Side-chain variants of a nanobody against Persephonella marina probable endonuclease 4

The nanobody covers a surface of probable endonuclease 4 (nfo) from Persephonella marina that consists almost entirely of loops, rich in serines and basic side chains and interspersed with aromatic rings.

Target sequence: MVKIGAHVSSSKSLDLVFDRGREIGADTIQFFLSSPRSWHWKERSDEEKELFIQKRRETGISPVIAHSSYLFNLASSDPVLRKKSINGVIRELKLCEELKIDYYVIHAGKSKGLKESEAVKNIIDSVKEIFSKVKLKHTFFLYETLAGQKGEIGKTTDELAQLMEPFKKENTGVCVDTCHIYSAGYKINDEEGFYSYRSELSKKIGLENVKVIHCNDSKTPFNSKRDRHEHIGEGSIGYKGFEFFLNDEYFRRLPFILETPKTADWDIKNMERLRRLIRTAPVAQ

Starting binder sequence: DVQLVESGGGLVQPGGSLRLSCVASGFTFSENYMGWVRQAPGKGLEWVSEISSGGSTGYADSVKGRFAISRDNAKNTLYLQMNRLKPEDTAVYYCAKEPFYDILGGYVEYFDSAGQGTQVTVSS

Predicted starting complex, target first:
């Protein structure tokens, strides 16, 4: 069975993500552990953590994915920002481990005037410090593929391979975002382009290290280097790109998470659109 | 213990005005983003307005020009002035600590805490 879901609200209490996931018919969910634009951290009670674990079991929603705060920049040359970012990631990963969250997805960093090689080195040094203070027994730390806006690190498979190289023995991997890679110059809505990208991932990353698919159409054209999500089938990627991922022997085993615009019942509609693209593999009944 | 207590709701005719208040305790109010979210019957949470610790404001398109958010840090109080109310503004209004919104869709993706809410009913 292909696992299809969406980013859901984690407002008020983390356990509510399971109620919200069930309400839209999600097989898998993603959410924030804290405000993605604020450095303030909400301590979670033991009761909330226990309820989270209980509702995960009761609903059967799996895998469970957390997305990092947008404030973190592990590449930063500003020592105050970089230290705050490292400490923020440590806090979020520790909570992930307590809650047995399967995947933690992060934007690796932005160069912000650094050479890309220096930014990559800074990210690696930051992640080494993080892993010296957090032992991941269950959770995988995933670098997300990025569109390449304003010095984003992680727009190419070469960059991701560099980021992962020191951590081959750690719980690490990659989250592939369809909108980001399309905007970064990977023409995944074309058969040759899709298989070329798949081959590149296999050779440079290893397919087994791809753990999550962010399933987003694009408001902007191919190779735009812009990150603007759109409803499935209504953007520049169209249905074909998603059909390739959903029916691939490896990628179909991964969770597919929508981060499309949220109005009315669009999560339900977009999940239905994705499910219709799955060939000869009906949802288990 | 974070506490947020909303008041000022009620029944009002279309075109009327209401002023909502939210008294905060249990945290350093002046250092936090604060906001208003609302929930119409049978609907999900919708972003209404926010105000940063520094006083910068934001509004949903549906309320822009009609609603004004403000804060009084000395009184630990958040306000929402609602003018030219419409039937579609009928909802429970919540005061939220550290909210985050999908600006394009108005979806409330996160908040730390919210109060019990205050009912605003605009008769059709």
């Amino acid at each position: 069975m292909v696992k299809i879901g969406a980013h859901v609200s984690s407002s008020k209490s983390l356990d509510l993500v399971f109620d919200r996931g069930r309400e839209i018919g999600a097989d898998t969910i993603q959410f924030f552990l804290s405000s993605p634009r604020s450095w303030h951290w909400k301590e979670r009670s033991d009761e909330e953590k226990e309820l989270f674990i209980q509702k995960r079991r009761e609903t059967g929603i799996s895998p469970v994915i957390a997305h990092s705060s947008y404030l973190f920049n592990l590449a930063s040359s500003d020592p105050v920002l970089r230290k705050k970012s490292i400490n923020g990631v440590i806090r979020e990963l520790k909570l992930c481990e307590e809650l047995k969250i399967d995947y933690y997805v992060i934007h690796a960093g932005k160069s912000k005037g650094l050479k890309e090689s220096e930014a990559v080195k800074n990210i690696i040094d930051s992640v080494k410090e993080i892993f010296s203070k957090v032992k991941l027994k269950h959770t995988f730390f995933l670098y997300e593929t990025l569109a390449g806006q304003k010095g984003e690190i992680g727009k190419t498979t070469d960059e991701l391979a560099q980021l992962m190289e020191p951590f081959k023995k750690e719980n690490t991997g990659v989250c592939v975002d369809t909108c980001h890679i399309y905007s970064a110059g990977y023409k995944i809505n074309d058969e040759e382009g899709f298989y070329s990208y798949r081959s590149e991932l296999s050779k440079k990353i290893g397919l087994e290290n791809v753990k999550v698919i962010h399933c987003n159409d694009s408001k902007t054209p191919f190779n735009s280097k812009r990150d603007r999500h759109e409803h499935i089938g209504e953007g520049s990627i169209g249905y074909k790109g998603f059909e390739f991922f959903l029916n691939d022997e490896y990628f179909r085993r991964l969770p597919f998470i929508l981060e499309t615009p949220k109005t009315a019942d669009w999560d339900i509609k977009n999940m239905e659109r994705l499910r219709r693209l799955i060939r000869t593999a009906p949802v288990a009944q | 213990d974070v506490q947020l207590v909303e008041s000022g709701g009620g029944l009002v005719q279309p075109g009327g005005s209401l002023r909502l208040s939210c008294v905060a305790s249990g945290f350093t109010f002046s250092e936090n983003y604060m906001g208003w979210v609302r929930q119409a019957p049978g609907k999900g949470l919708e972003w209404v307005s926010e105000i940063s610790s520094g006083g910068s404001t934001g509004y949903a398109d549906s309320v822009k020009g009609r609603f004004a958010i403000s804060r009084d840090n000395a009184k630990n109080t958040l306000y929402l002035q609602m003018n030219r109310l419409k039937p579609e503004d009928t909802a429970v209004y919540y005061c939220a600590k550290e909210p985050f919104y999908d600006i394009l869709g108005g979806y409330v993706e996160y908040f730390d805490s919210a109060g019990q809410g205050t009912q605003v009913t605009v008769s059709s």

Residues are numbered sequentially along each chain, not by an antibody scheme. All structures and changes in binding described here are computed, not measured. Each round edits the best binder so far, called the reference, and edits carry forward only when a variant becomes the new reference.

Round 1 tests p.Glu50Gln, at a glutamate that forms a salt bridge with target Arg37. Upon this edit, the complex is predicted to form about as readily, and the reference stays. Gln50 hydrogen-bonds to Arg37, while binder Pro99 loses its backbone bond to that arginine. New hydrogen bonds from binder Lys97 and Asp112 to target His40 may offset the loss of charge pairing.

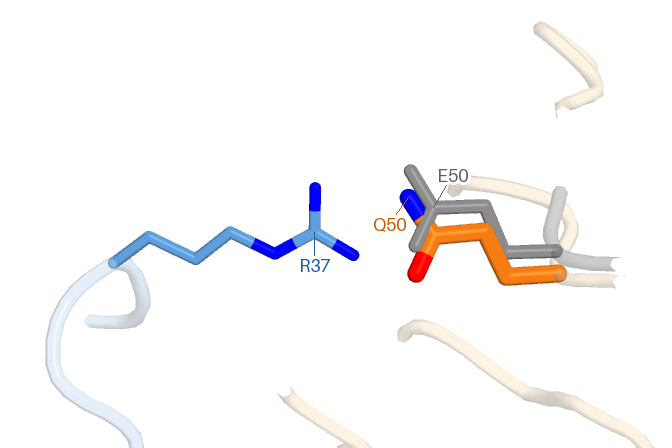
The p.Glu50Gln edit, with the old side chain in gray, the new one in orange and target Arg37 in blue. Only one of the repeated predictions is pictured each time, with dashes for its possible hydrogen bonds; the text counts only contacts that most of the models share.

Round 2 makes p.Asn32Phe, where the asparagine only grazes target His40. Taken alone, this variant is expected to bind far less tightly than the reference. No reliable binding arrangement emerges, possibly because a six-membered ring is too bulky here.

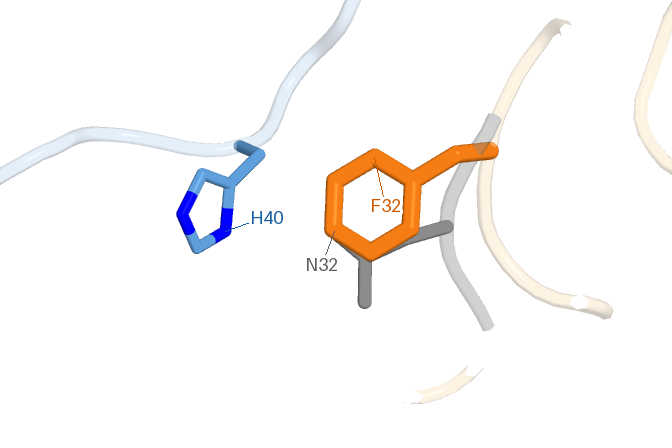
The p.Asn32Phe edit with target His40.

Round 3 introduces p.Phe100Leu, replacing a ring that rests against target Phe32, Pro36, Arg37 and Tyr70. In terms of predicted binding, this is a large step backward. The binder cannot be placed with confidence, suggesting that a smaller, branched side chain cannot stand in for the flat aromatic face.

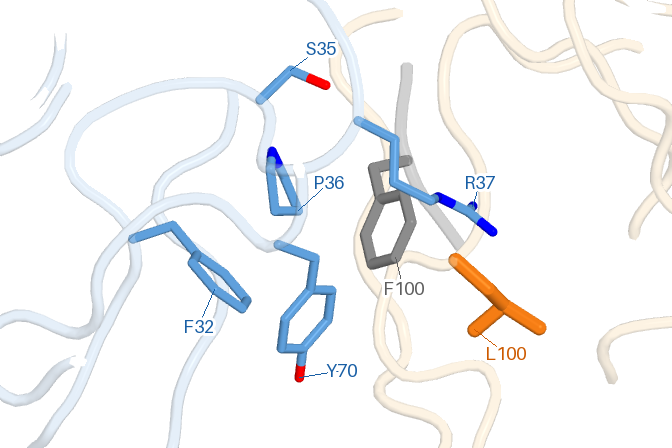
The p.Phe100Leu edit with target Phe32, Pro36, Arg37 and Tyr70.

Round 4 applies p.Asn32His to the asparagine at the edge of target His40. The computed binding verdict is an improvement, and the variant becomes the reference. His32 packs against His40, so its compact, polar ring probably fills space that asparagine leaves open without needing as much room as phenylalanine.

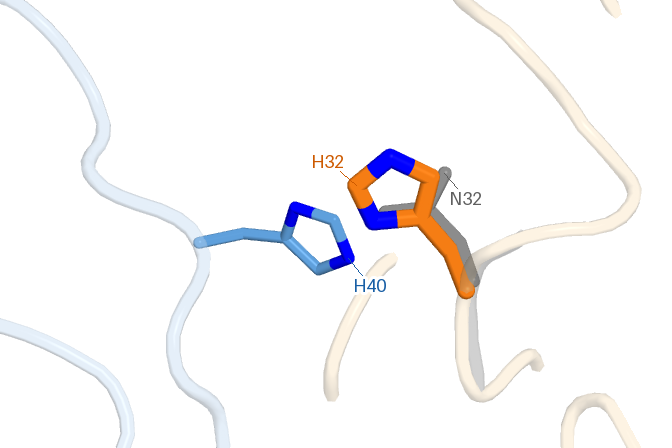
The p.Asn32His edit with target His40.

Round 5 tests p.Asp112Asn, at an aspartate that lies against target Lys42 and shares a backbone hydrogen bond with it. Upon this edit, the complex is predicted to form far less readily. No dependable structure results. Since the two side chains are similar in size, the negative charge near the lysine probably matters.

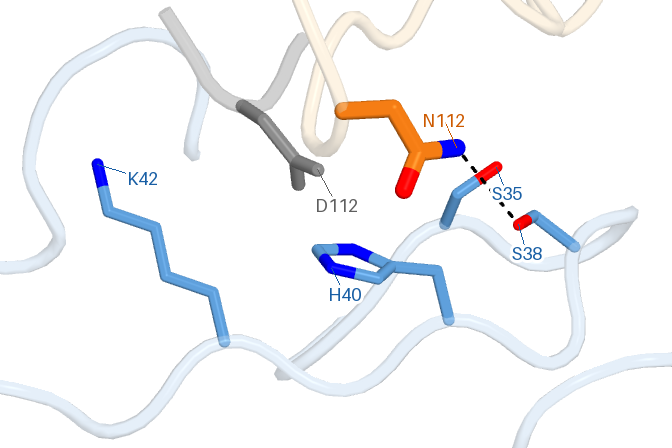
The p.Asp112Asn edit with target Ser35, Ser38, His40 and Lys42.

Round 6 combines p.Tyr33Gln + p.Phe100Trp. Both original rings contact target Arg37, and Phe100 also meets target Phe32, Pro36 and Tyr70. Taken as a whole, the variant is expected to bind much less tightly. Gln33 makes no lasting contact, and Trp100 keeps only Pro36 and Arg37. Binder Glu50 and Pro99 lose their bonds to Arg37, and binder Glu98 its bond to target Ser38, although Glu98 and binder Asp112 gain contacts with target His40. The fit around the arginine appears disrupted, by either edit or both.

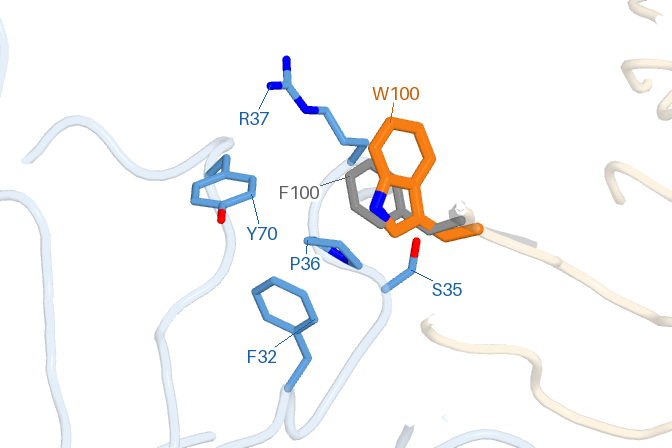
The p.Phe100Trp edit with target Phe32, Pro36, Arg37 and Tyr70.

Round 7 makes p.His32Tyr, at the histidine packed against target His40. For modelled binding, this is a major setback. The binder finds no convincing position, which, as with phenylalanine, suggests limited room for a larger ring.

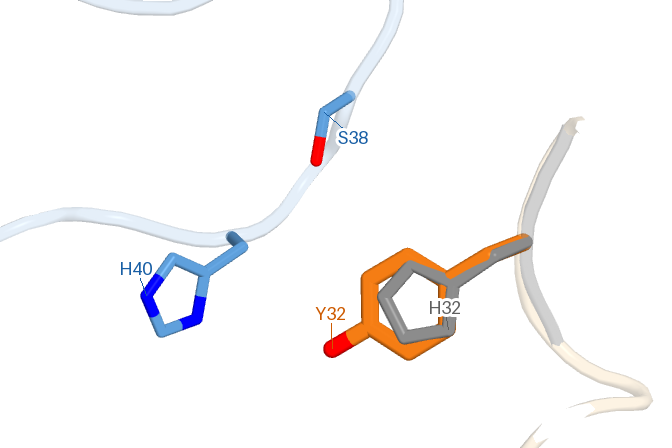
The p.His32Tyr edit with target Ser38 and His40, the old binder overlaid on the new pose.

Round 8 pairs p.Glu109Asn + p.Phe111Gln. Glu109 makes backbone hydrogen bonds with target Ser9 and Ser10 and touches target Phe32, while Phe111 both packs and forms backbone bonds with target Ser11 and Lys12. The verdict on predicted binding is a sharp decline. The new contacts are uncertain, but one or both original side chains may hold the binder's backbone in register with the target loop.

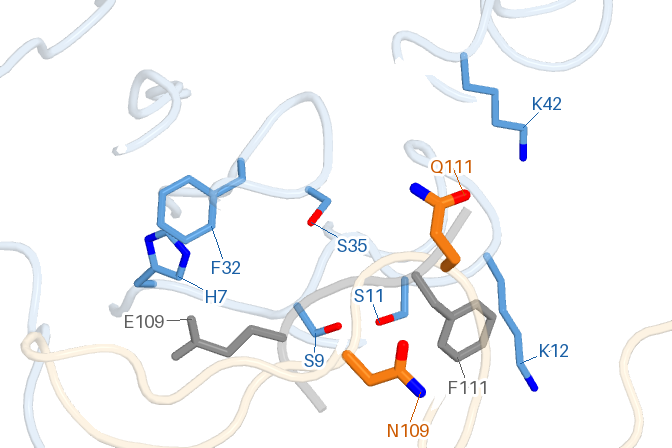
The p.Glu109Asn + p.Phe111Gln edits with target Ser9, Ser11, Lys12 and Phe32.

Round 9 brings p.Glu50Asp + p.Phe100Tyr + p.Gly105Thr. Glu50 pairs with target Arg37, Phe100 sits against target Phe32, Pro36, Arg37 and Tyr70, and Gly105 just brushes target Thr263. Upon these edits, the complex is predicted to form more readily, and all three enter the reference. Asp50 keeps the salt bridge and Tyr100 the ring's contacts. Thr105 reaches target Pro261 and Thr263, while binder Asp102 loses its hydrogen bond to the backbone of target Lys262. The added packing is a plausible cause, but no edit is isolated.

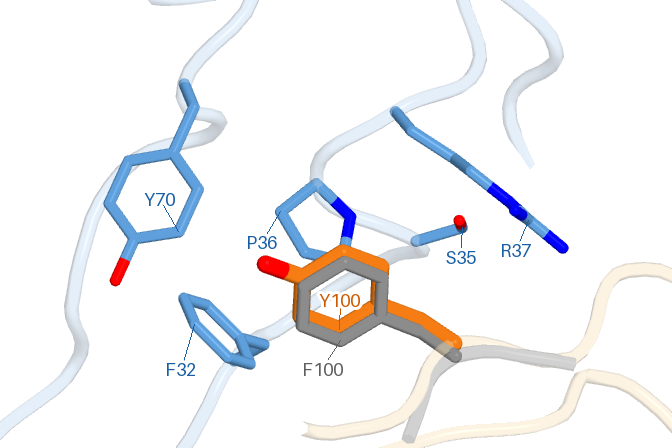
The p.Phe100Tyr edit with target Phe32, Pro36, Arg37 and Tyr70.

Round 10 tests p.His32Glu + p.Asp50Glu + p.Tyr100Phe, at residues that respectively contact target His40, Arg37 and the patch around Pro36 and Tyr70. Taken together, the edits are expected to weaken binding greatly. No trustworthy complex is obtained. Because Glu50 and Phe100 were tolerated earlier, suspicion falls on the loss of the histidine, although that change is not tested alone.

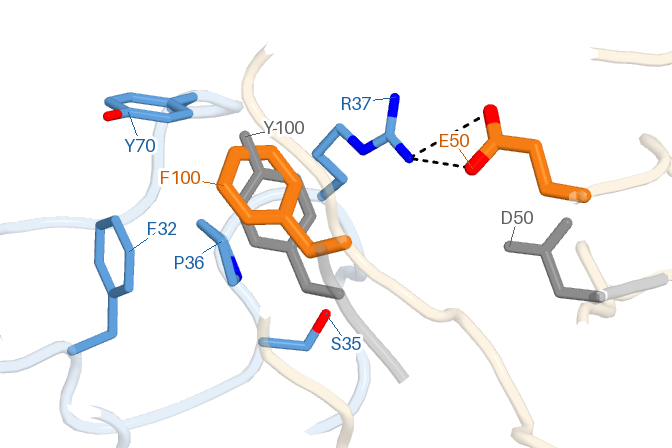
The p.Asp50Glu + p.Tyr100Phe edits with target Phe32, Pro36, Arg37 and Tyr70.

Round 11 applies p.Asp50Glu + p.Phe111Arg, changing the partner of target Arg37 and the ring that lies on target Ser11 and Lys12. In terms of predicted binding, this is a long step backward. The binder's placement is unresolved. An arginine near Lys12 could be repelled, though a contribution from Glu50 cannot be excluded.

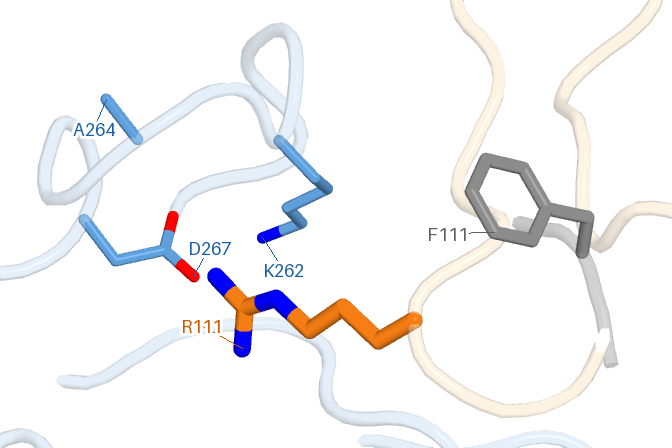
The p.Phe111Arg edit with target Lys262, Ala264 and Asp267, the old binder overlaid on the new pose.

Round 12 combines p.Glu31Asp + p.Val108Leu + p.Ser113Tyr. Glu31 and Val108 make backbone hydrogen bonds to target His40 and Ser9, respectively, and Ser113 scarcely reaches target Lys42. The computed binding verdict is a slight improvement, and the variant becomes the reference. The backbone bonds persist, and Tyr113 leans on Lys42. Binder Thr105 trades its contact with target Pro261 for a backbone bond with target Lys262, binder Tyr107 meets target Val8, and binder Glu109 hydrogen-bonds to target His7. These small adjustments may add up, but the credit cannot be divided among the edits.

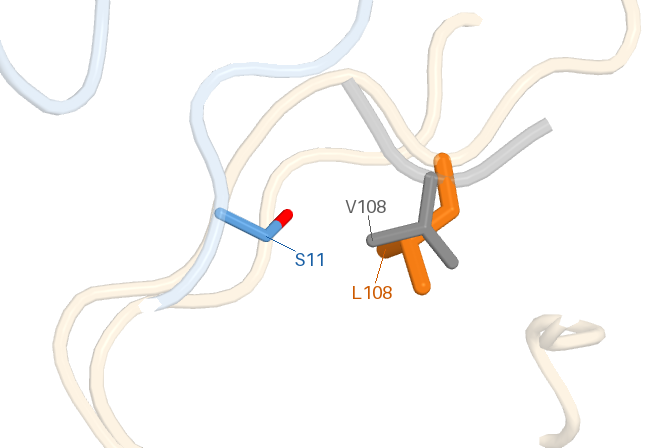
The p.Val108Leu edit with target Ser11.

Round 13 introduces p.Tyr100Trp + p.Tyr110Trp + p.Tyr113Gln. Tyr100 touches target Pro36, Arg37 and Tyr70, and Tyr113 touches target Lys42. Tyr110 rests on target Ser10, Ser34 and Ser35 and hydrogen-bonds to target Arg44. Upon these edits, the complex is predicted to form much less readily. No settled geometry emerges, and crowding by either tryptophan or the loss of tyrosine contacts could be responsible.

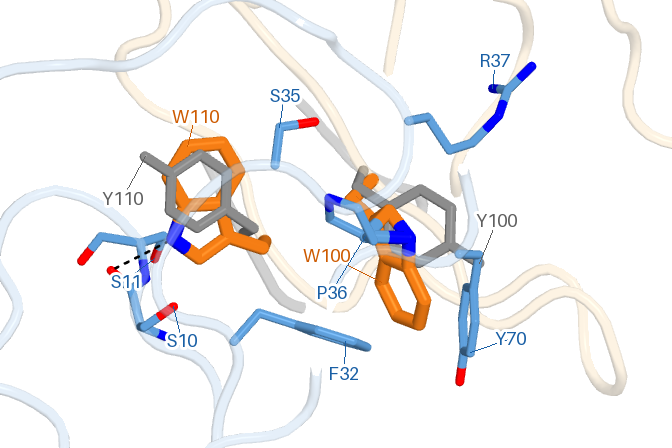
The p.Tyr100Trp + p.Tyr110Trp edits with target Ser10, Ser35, Pro36, Arg37 and Tyr70.

Round 14 pairs p.Asp31Glu + p.Leu108Lys, at residues with backbone bonds to target His40 and Ser9, respectively. Taken as a whole, the variant is expected to bind far less tightly. Its contacts cannot be read reliably. Glu31 was tolerated before, so the lysine's charge against a basic surface is the likelier cause.

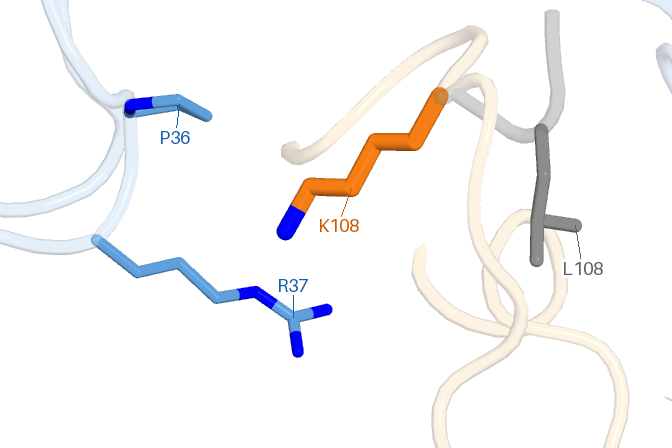
The p.Leu108Lys edit with target Pro36 and Arg37, the old binder overlaid on the new pose.

Round 15 tests p.Asp31Glu + p.Glu109Arg. Asp31 bonds to target His40, while Glu109 bonds to target His7, Ser9 and Ser10 and touches target Phe32. In terms of modelled binding, this is a large loss. There is no well-defined complex, and charge reversal with added bulk at binder position 109 is a probable but unproven explanation.

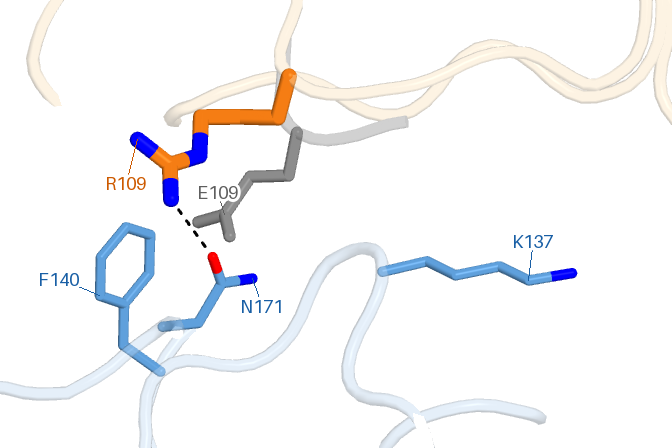
The p.Glu109Arg edit with target Lys137, Phe140 and Asn171, the old binder overlaid on the new pose.

The best design overall is that of round 12, which is predicted to bind far better than the start. It carries p.Glu31Asp + p.Asn32His + p.Glu50Asp + p.Phe100Tyr + p.Gly105Thr + p.Val108Leu + p.Ser113Tyr, and its interface is modelled with confidence.

Final binder sequence: DVQLVESGGGLVQPGGSLRLSCVASGFTFSDHYMGWVRQAPGKGLEWVSDISSGGSTGYADSVKGRFAISRDNAKNTLYLQMNRLKPEDTAVYYCAKEPYYDILTGYLEYFDYAGQGTQVTVSS

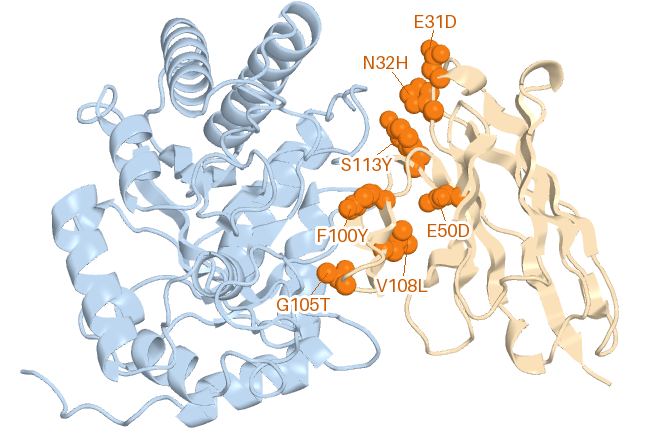
The whole final complex, with the target in pale blue, the binder in pale orange and side chains that differ from the start as orange spheres.

The predictions favor a binder that surrounds target Arg37 with Tyr33, a phenylalanine or tyrosine at position 100, and an acid at position 50, where glutamine also serves. Binder residues 107 to 111 should run along target residues 7 to 12, held largely by backbone hydrogen bonds, with Glu109, Tyr110 and Phe111 retained. Single edits support histidine at binder position 32, against target His40, and aspartate at 112, against target Lys42. Binder Asp31, Thr105, Leu108 and Tyr113 are supported only in combination.

The predictions disfavor phenylalanine or tyrosine at binder position 32, leucine at 100 and asparagine at 112. On the weaker evidence of combined edits, they also argue against glutamate at 32, glutamine at 33, tryptophan at 100 or 110, and positive charge at 108, 109 or 111, which would face an already basic surface.